# Fitting a Helical Minibinder to LptE

How do you grip a surface that offers more charge than grease? Our target is the LPS assembly lipoprotein LptE from Alphaproteobacteria. The site mixes arginines, acidic side chains and exposed strand backbone with a few hydrophobic patches, and any polar group we bury needs a partner to replace its water.

Here is the target: MRLAPVFALAAALLTAACGFQPLYQGGADGAVRGGIAGVEVGPIADRLGQEMRNRLIERMGSGEGSDYRLDVVLNTETEGFGIRSDAAATQEQMILTAAIRLTPIGTDTPVIEDTLRARTSYDLVLSDYATVAEREDAARRLAFELAERIHRRLALYFNQKDKEKTGQ

And here is our starting 76-residue minibinder, which meets it with two helices: DDEEKAKLIEELTDELFDIQYEIQKSIVKIARELVEKNGDSEESEEIIQQAIHLFKQTTIITHVLIDTLRELIMED

In silico complex, binder last:
């Protein structure tokens, strides 16, 4: 009977795509940059949060003042998959969730309140040290992906706000 | 419109990640069933390696799809 249909035929030979950068080029430059420069990124817990915060600050540029506070809470979950057996996972998935709030300074009601999620997978290997390294690398990749999505969300917010302000 | 684009991008992203998860669960389930029927054998090891490969490729293609769709939506 059909025991080994070619798993690879359906998903064979896929090429990697280039990175994403078009929002910076396609958005309203002055208003979006001005709005984002007014955002202060609050502390984000743990080493991963510090890495995400640094990426967010790098992407947002230097601010002259603070009109908004961005708060981010990260949650990391993992799930193992045992392709050989139920007893031992061979693959692991990591899900990173970012709960974000953008709040105008001097208020307690956010103008953005969202939850963003990203997911990736990696091999589980027998070495404890190699497994730790894989998890740290996955978490960093996910944190940087979410930082880009957060920045895009802010840029779209300030672009929309500018359109309302200019009567468009 | 920009708010609608942002919502669409995030909804599609969430949906694609959910599809990735379901595909990967199916890969594991099918691989285990095939290995159970074949027992410990060279064929079973090949099935396991192909399943691991497909599992990893599913993650890669999902991220490529998300990036590509985001680019298309932002161009409009």
């Amino acid at each position: 009977m059909r025991l080994a249909p070619v798993f690879a035929l359906a998903a064979a030979l896929l090429t990697a795509a280039c990175g994403f950068q078009p929002l910076y080029q396609g958005g309203a430059d002055g208003a979006v940059r001005g709005g984002i420069a007014g955002v202060e990124v609050g502390p984000i817990a743990d080493r991963l949060g510090q890495e995400m915060r640094n990426r967010l600050i790098e992407r947002m540029g230097s601010g002259e003042g603070s009109d908004y506070r961005l708060d981010v809470v990260l949650n990391t979950e993992t799930e193992g998959f045992g392709i050989r057996s139920d007893a031992a996972a061979t693959q692991e998935q990591m899900i990173l969730t970012a709960a974000i709030r953008l709040t105008p300074i001097g208020t307690d009601t956010p103008v953005i309140e969202d939850t963003l999620r990203a997911r990736t997978s990696y091999d589980l290997v027998l070495s404890d040290y190699a497994t730790v390294a894989e998890r740290e690398d996955a978490a960093r990749r996910l944190a940087f992906e979410l930082a880009e999505r957060i920045h895009r969300r802010l840029a779209l917010y300030f672009n929309q706000k500018d359109k309302e302000k200019t009567g468009q | 419109d920009d708010e609608e684009k942002a919502k669409l991008i995030e909804e599609l992203t969430d949906e694609l990640f959910d599809i990735q998860y379901e595909i990967q669960k199916s890969i594991v389930k099918i691989a285990r069933e095939l290995v159970e029927k074949n027992g410990d054998s060279e064929e079973s090891e090949e099935i396991i390696q192909q399943a691991i490969h497909l599992f990893k490729q599913t993650t890669i293609i999902t991220h490529v799809l998300i990036d590509t769709l985001r680019e298309l939506i932002m161009e409009d």

Every structure and binding change here is computed, with nothing measured at the bench. Each variant is made from the best design so far, which we call the current lead.

## I to F at position 52, I to R at position 61

Both mutations lie in the binder's second helix. I52 rests against target I83, while I61 has no steady partner on LptE.

According to the prediction, the pair makes the binder far worse at holding the target. The variant cannot be placed reliably, so we have no new contacts to read. A bulky ring might crowd the interface, or arginine might disturb the binder's fold. We keep the starting design.

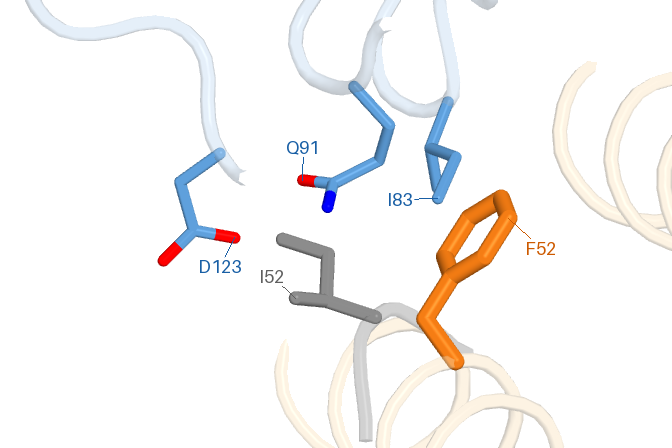
I to F at position 52, overlaid on the earlier pose near target I83, Q91 and D123, with the old side chain gray, the new one orange and target residues blue. Only one of the repeated predictions is pictured each time, with dashes for its possible hydrogen bonds; the text counts only contacts that most of the models share.

## E to D at position 3, A to D at position 51

Binder E3, early in the first helix, forms a salt bridge with target R153. A51, in the second, just grazes target I83.

When these mutations enter the current lead, predicted binding is greatly weakened. D3 keeps the bridge, and D51 hydrogen-bonds to target Q91 while pressing against I83. A carboxylate beside a hydrophobic side chain is the likelier culprit, though we cannot separate the two changes. Neither stays.

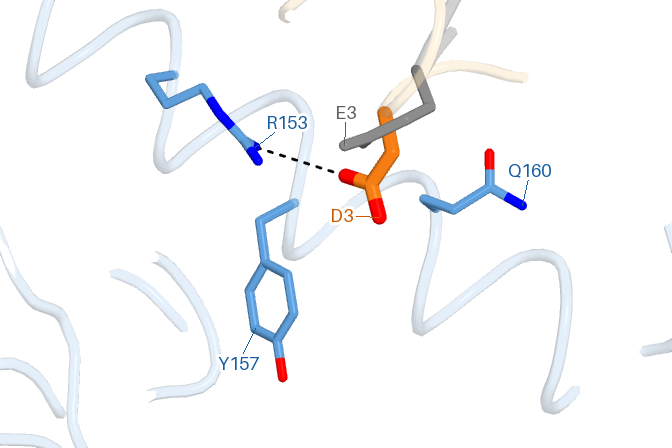
E to D at position 3, with target R153, Y157 and Q160.

## Q to R at position 24, I to L at position 61

Binder Q24, in the first helix, hydrogen-bonds to target Q93, whereas I61 makes no lasting contact.

Bearing these substitutions, the binder is expected to bind much less strongly. No dependable pose emerges, and we drop both. Arginine may be too long for glutamine's place, but this variant and the earlier unplaceable one both alter I61, so that residue may matter too.

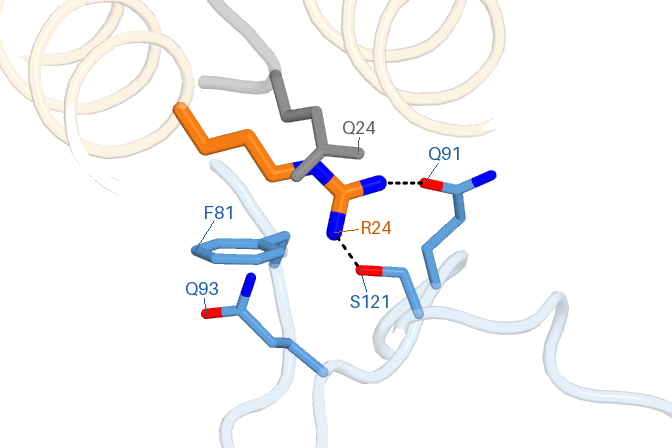
Q to R at position 24, with target F81, Q91, Q93 and S121.

## Y to Q at position 21

Binder Y21, midway along the first helix, lies against target E79, F81 and R119 and hydrogen-bonds to E79.

The prediction says glutamine makes the binder worse at holding the target. Q21 hydrogen-bonds to both E79 and R119, but gives up the packing against E79 and F81. An extra hydrogen bond apparently does not repay the loss of a flat ring. The current lead stands.

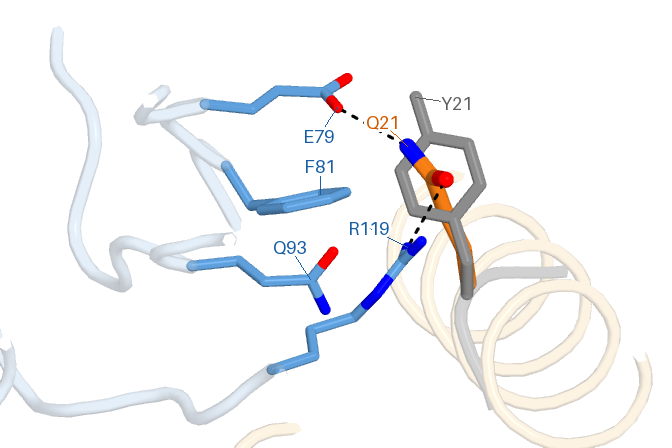
Y to Q at position 21, with target E79, F81, Q93 and R119.

## E to Q at position 10, Y to H at position 21

Here the same tyrosine changes along with binder E10, which touches target L116 and forms a salt bridge with R149.

When both are introduced, modelled binding is improved. Q10 trades its old contacts for a hydrogen bond to the backbone of target T115. H21 loses F81 but, unlike glutamine, still lies against both E79 and R119, and it keeps the bond to E79. The compact ring, the backbone bond or both may help. We carry both mutations forward.

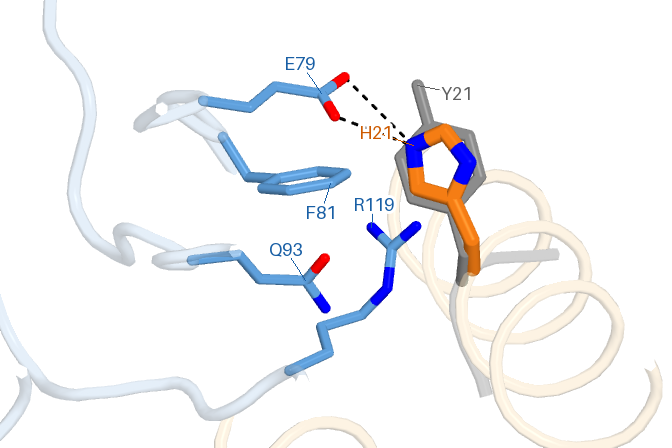
Y to H at position 21, with target E79, F81, Q93 and R119.

## D to L at position 2, I to T at position 30

At the first helix's tip, binder D2 touches target L156, hydrogen-bonds to N159 and Q160, and pairs with the charge of K163. Binder I30 has no consistent target contact.

With these substitutions, the binder is predicted to bind less strongly. L2 still touches L156 and N159, but the polar links vanish, and T30 adds no contact. Those lost links are a plausible cause, although T30 could contribute. We keep neither change.

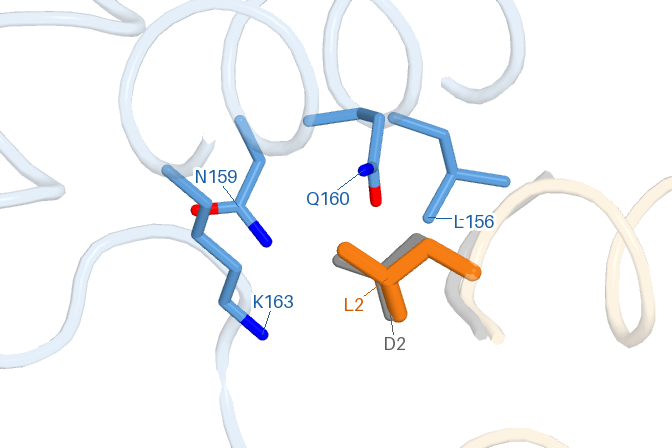
D to L at position 2, with the old binder overlaid on the new pose near target L156, N159, Q160 and K163.

## F to Y at position 17, R to P at position 70

Binder F17 lies along the target strand from R117 to R119. Binder R70, late in the second helix, sits against target R152, positive beside positive.

According to the prediction, this pair makes the binder better at holding the target. Y17 keeps the strand contacts and adds a hydrogen bond to target E145. P70 still touches R152, now without the like charge. Either could explain the gain, and since proline usually strains a helix, we should not assume it is ideal here. This becomes the current lead.

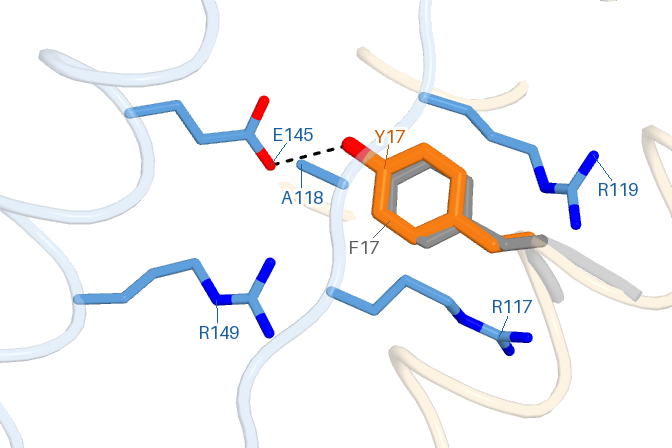
F to Y at position 17, with target R117, A118, R119, E145 and R149.

## D to Y at position 14

Binder D14, in the first helix, hydrogen-bonds through its backbone to target R117.

When tyrosine is introduced, computed binding is sharply weakened. Y14 leans on R117 and bonds to the backbone of target T115 and R117, but the binder's N-terminus loses contacts with target L156 and Q160. Perhaps the ring shifts the helix, and removing an acid near arginine may also cost. Aspartate stays.

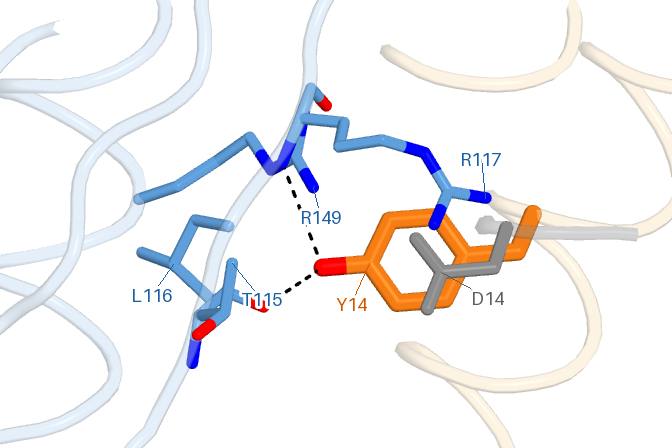
D to Y at position 14, with target T115, L116, R117 and R149.

## D to L at position 2

Now binder D2, with its polar links to target N159, Q160 and K163, changes alone.

Bearing this substitution, the binder is predicted to bind far less strongly. L2 only brushes N159, and neighboring E3 loses its bridge to target R153. This suggests that aspartate anchors the whole helix tip in a way leucine cannot, so we retain it.

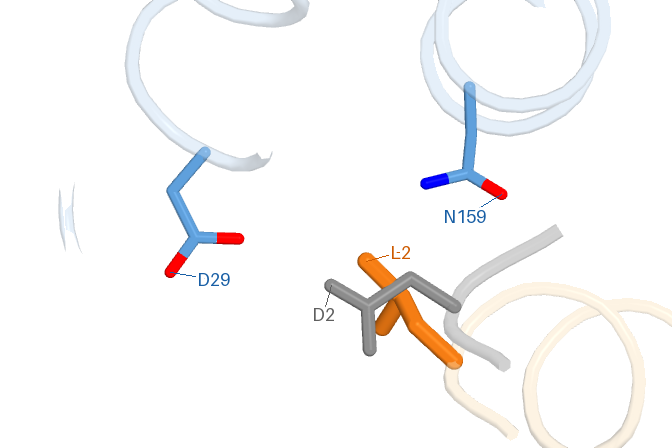
D to L at position 2, with the old binder overlaid on the new pose near target D29 and N159.

## A to I at position 31

Binder A31, late in the first helix, makes glancing contact with I83 in a target loop.

In the prediction, isoleucine makes the binder worse at holding the target. I31 does settle against I83, but binder R32 loses its packing with target I83, S85 and D86. The added bulk seems to displace a more useful neighbor. We keep alanine.

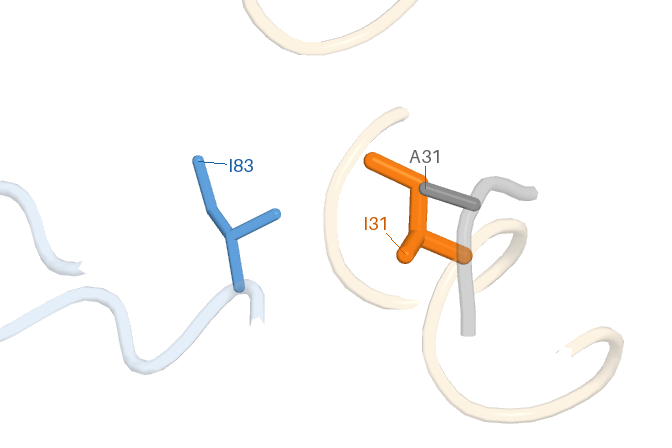
A to I at position 31, with target I83.

## V to I at position 35, Q to E at position 49

Binder V35, in the first helix, has no regular target partner. Q49, in the second, skims target R84.

When these mutations are introduced, predicted binding is left essentially unchanged. I35 just reaches target I83, binder A51 moves against it too, and E49 forms no stable bridge to R84. Both positions look peripheral, and the current lead remains.

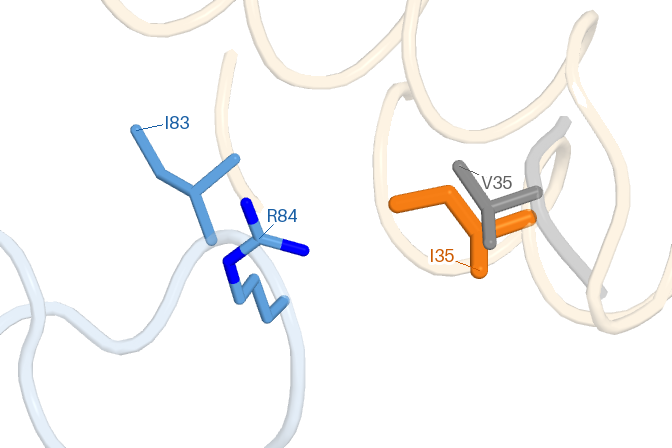
V to I at position 35, with target I83 and R84.

## A to S at position 6, F to M at position 55

Binder A6 tucks against target R153. F55, in the second helix, covers target F81, I83 and Q91.

Carrying both substitutions, the binder is expected to bind much less strongly. S6 hydrogen-bonds to R153, M55 loses I83, and binder H21 leaves target E79 for bonds to Q93 and R119. Flexible methionine probably fills the hydrophobic patch less well than a ring, though serine may share the blame. We discard both.

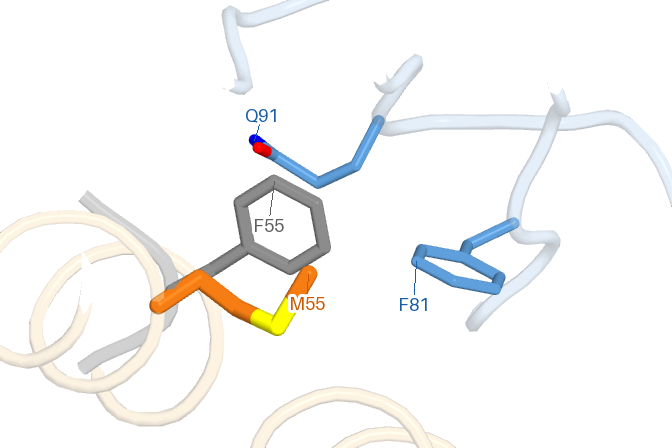
F to M at position 55, with the old binder overlaid on the new pose near target F81 and Q91.

## H to R at position 63

Binder H63, in the second helix, hydrogen-bonds to the backbone of target R119 and touches T120.

According to the prediction, arginine makes the binder worse at holding the target. R63 finds no steady partner, plausibly because a long, positive side chain suits this arginine-bearing strand poorly. Histidine stays.

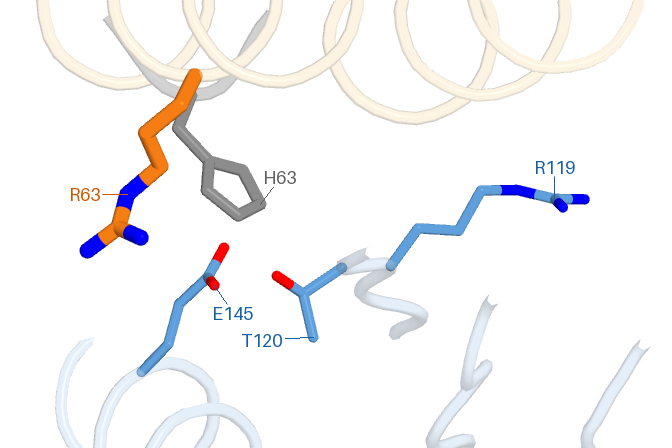
H to R at position 63, with target R119, T120 and E145.

## T to I at position 13

Binder T13, in the first helix, scarcely reaches target R149.

When isoleucine is introduced, modelled binding is improved. I13 nestles against R149, while binder K5 and I9 gain contacts with target L156 and R152, respectively. Arginine has a hydrocarbon stem, which isoleucine probably covers better than threonine does. We carry this mutation forward.

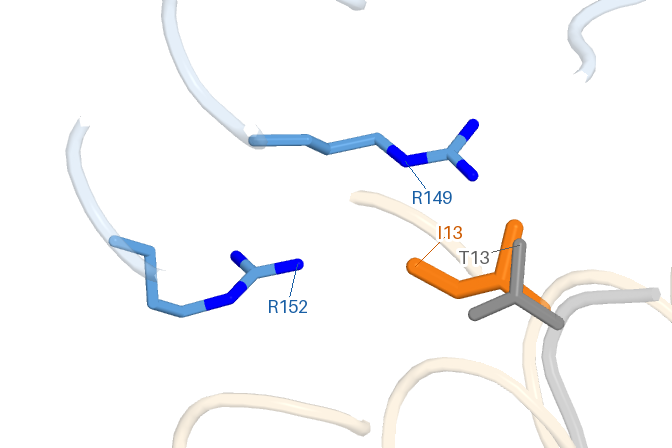
T to I at position 13, with target R149 and R152.

## D to N at position 1, V to I at position 35

Binder D1, just ahead of the first helix, touches target Q160, while V35 has no stable contact.

Bearing these substitutions, the binder binds with about the same predicted strength. N1 still touches Q160, and I35 again grazes target I83. The side-chain charge at position 1 appears dispensable, and we adopt neither mutation.

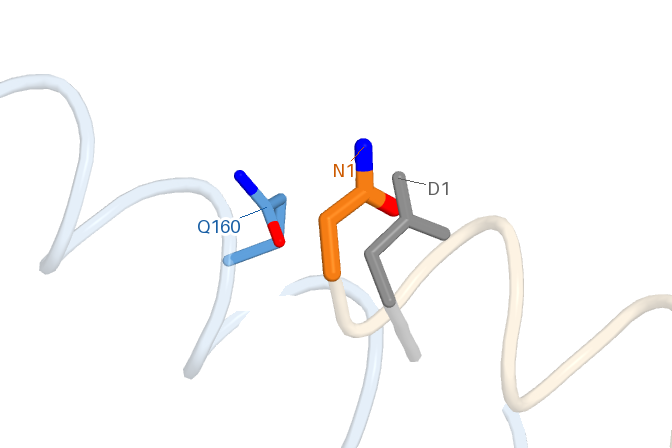
D to N at position 1, with target Q160.

## What LptE asks of a binder

The best design carries Q10, I13, Y17, H21 and P70. It is predicted to bind far better than the start, with a confidently modelled interface.

Its sequence is: DDEEKAKLIQELIDELYDIQHEIQKSIVKIARELVEKNGDSEESEEIIQQAIHLFKQTTIITHVLIDTLPELIMED

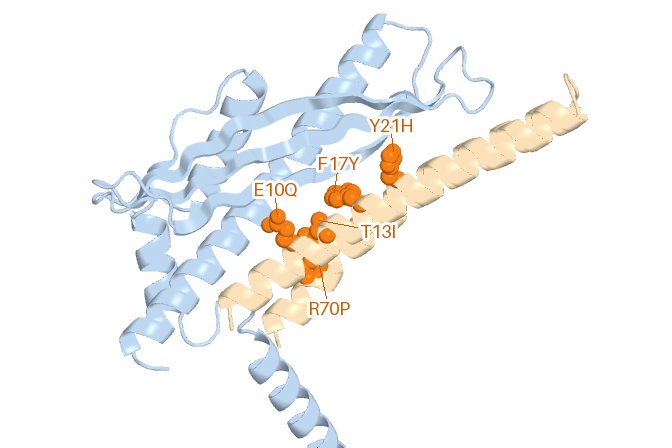
The whole final complex, with the target pale blue, the binder pale orange and side chains that differ from the start as orange spheres.

Along the first helix, the predictions favor acids at positions 2 and 14, facing target K163 and R117, and a hydrophobic side chain at 13 against R149. They favor rings that can hydrogen-bond at 17 and 21, facing target E145 and E79. A neutral amide at 10 and an uncharged residue at 70 also feature, although these and both ring changes arrived in pairs, so individual credit is uncertain.

On the second helix, the predictions favor histidine at 63 against the target backbone. More tentatively, they favor keeping binder I52 and F55 over the patch formed by target F81 and I83, along with binder Q24 and I61.

They disfavor leucine at 2, added bulk at 14 or 31, arginine at 63 and, probably, an acid at 51. Throughout, they suggest weighing each new contact against what its neighbors lose.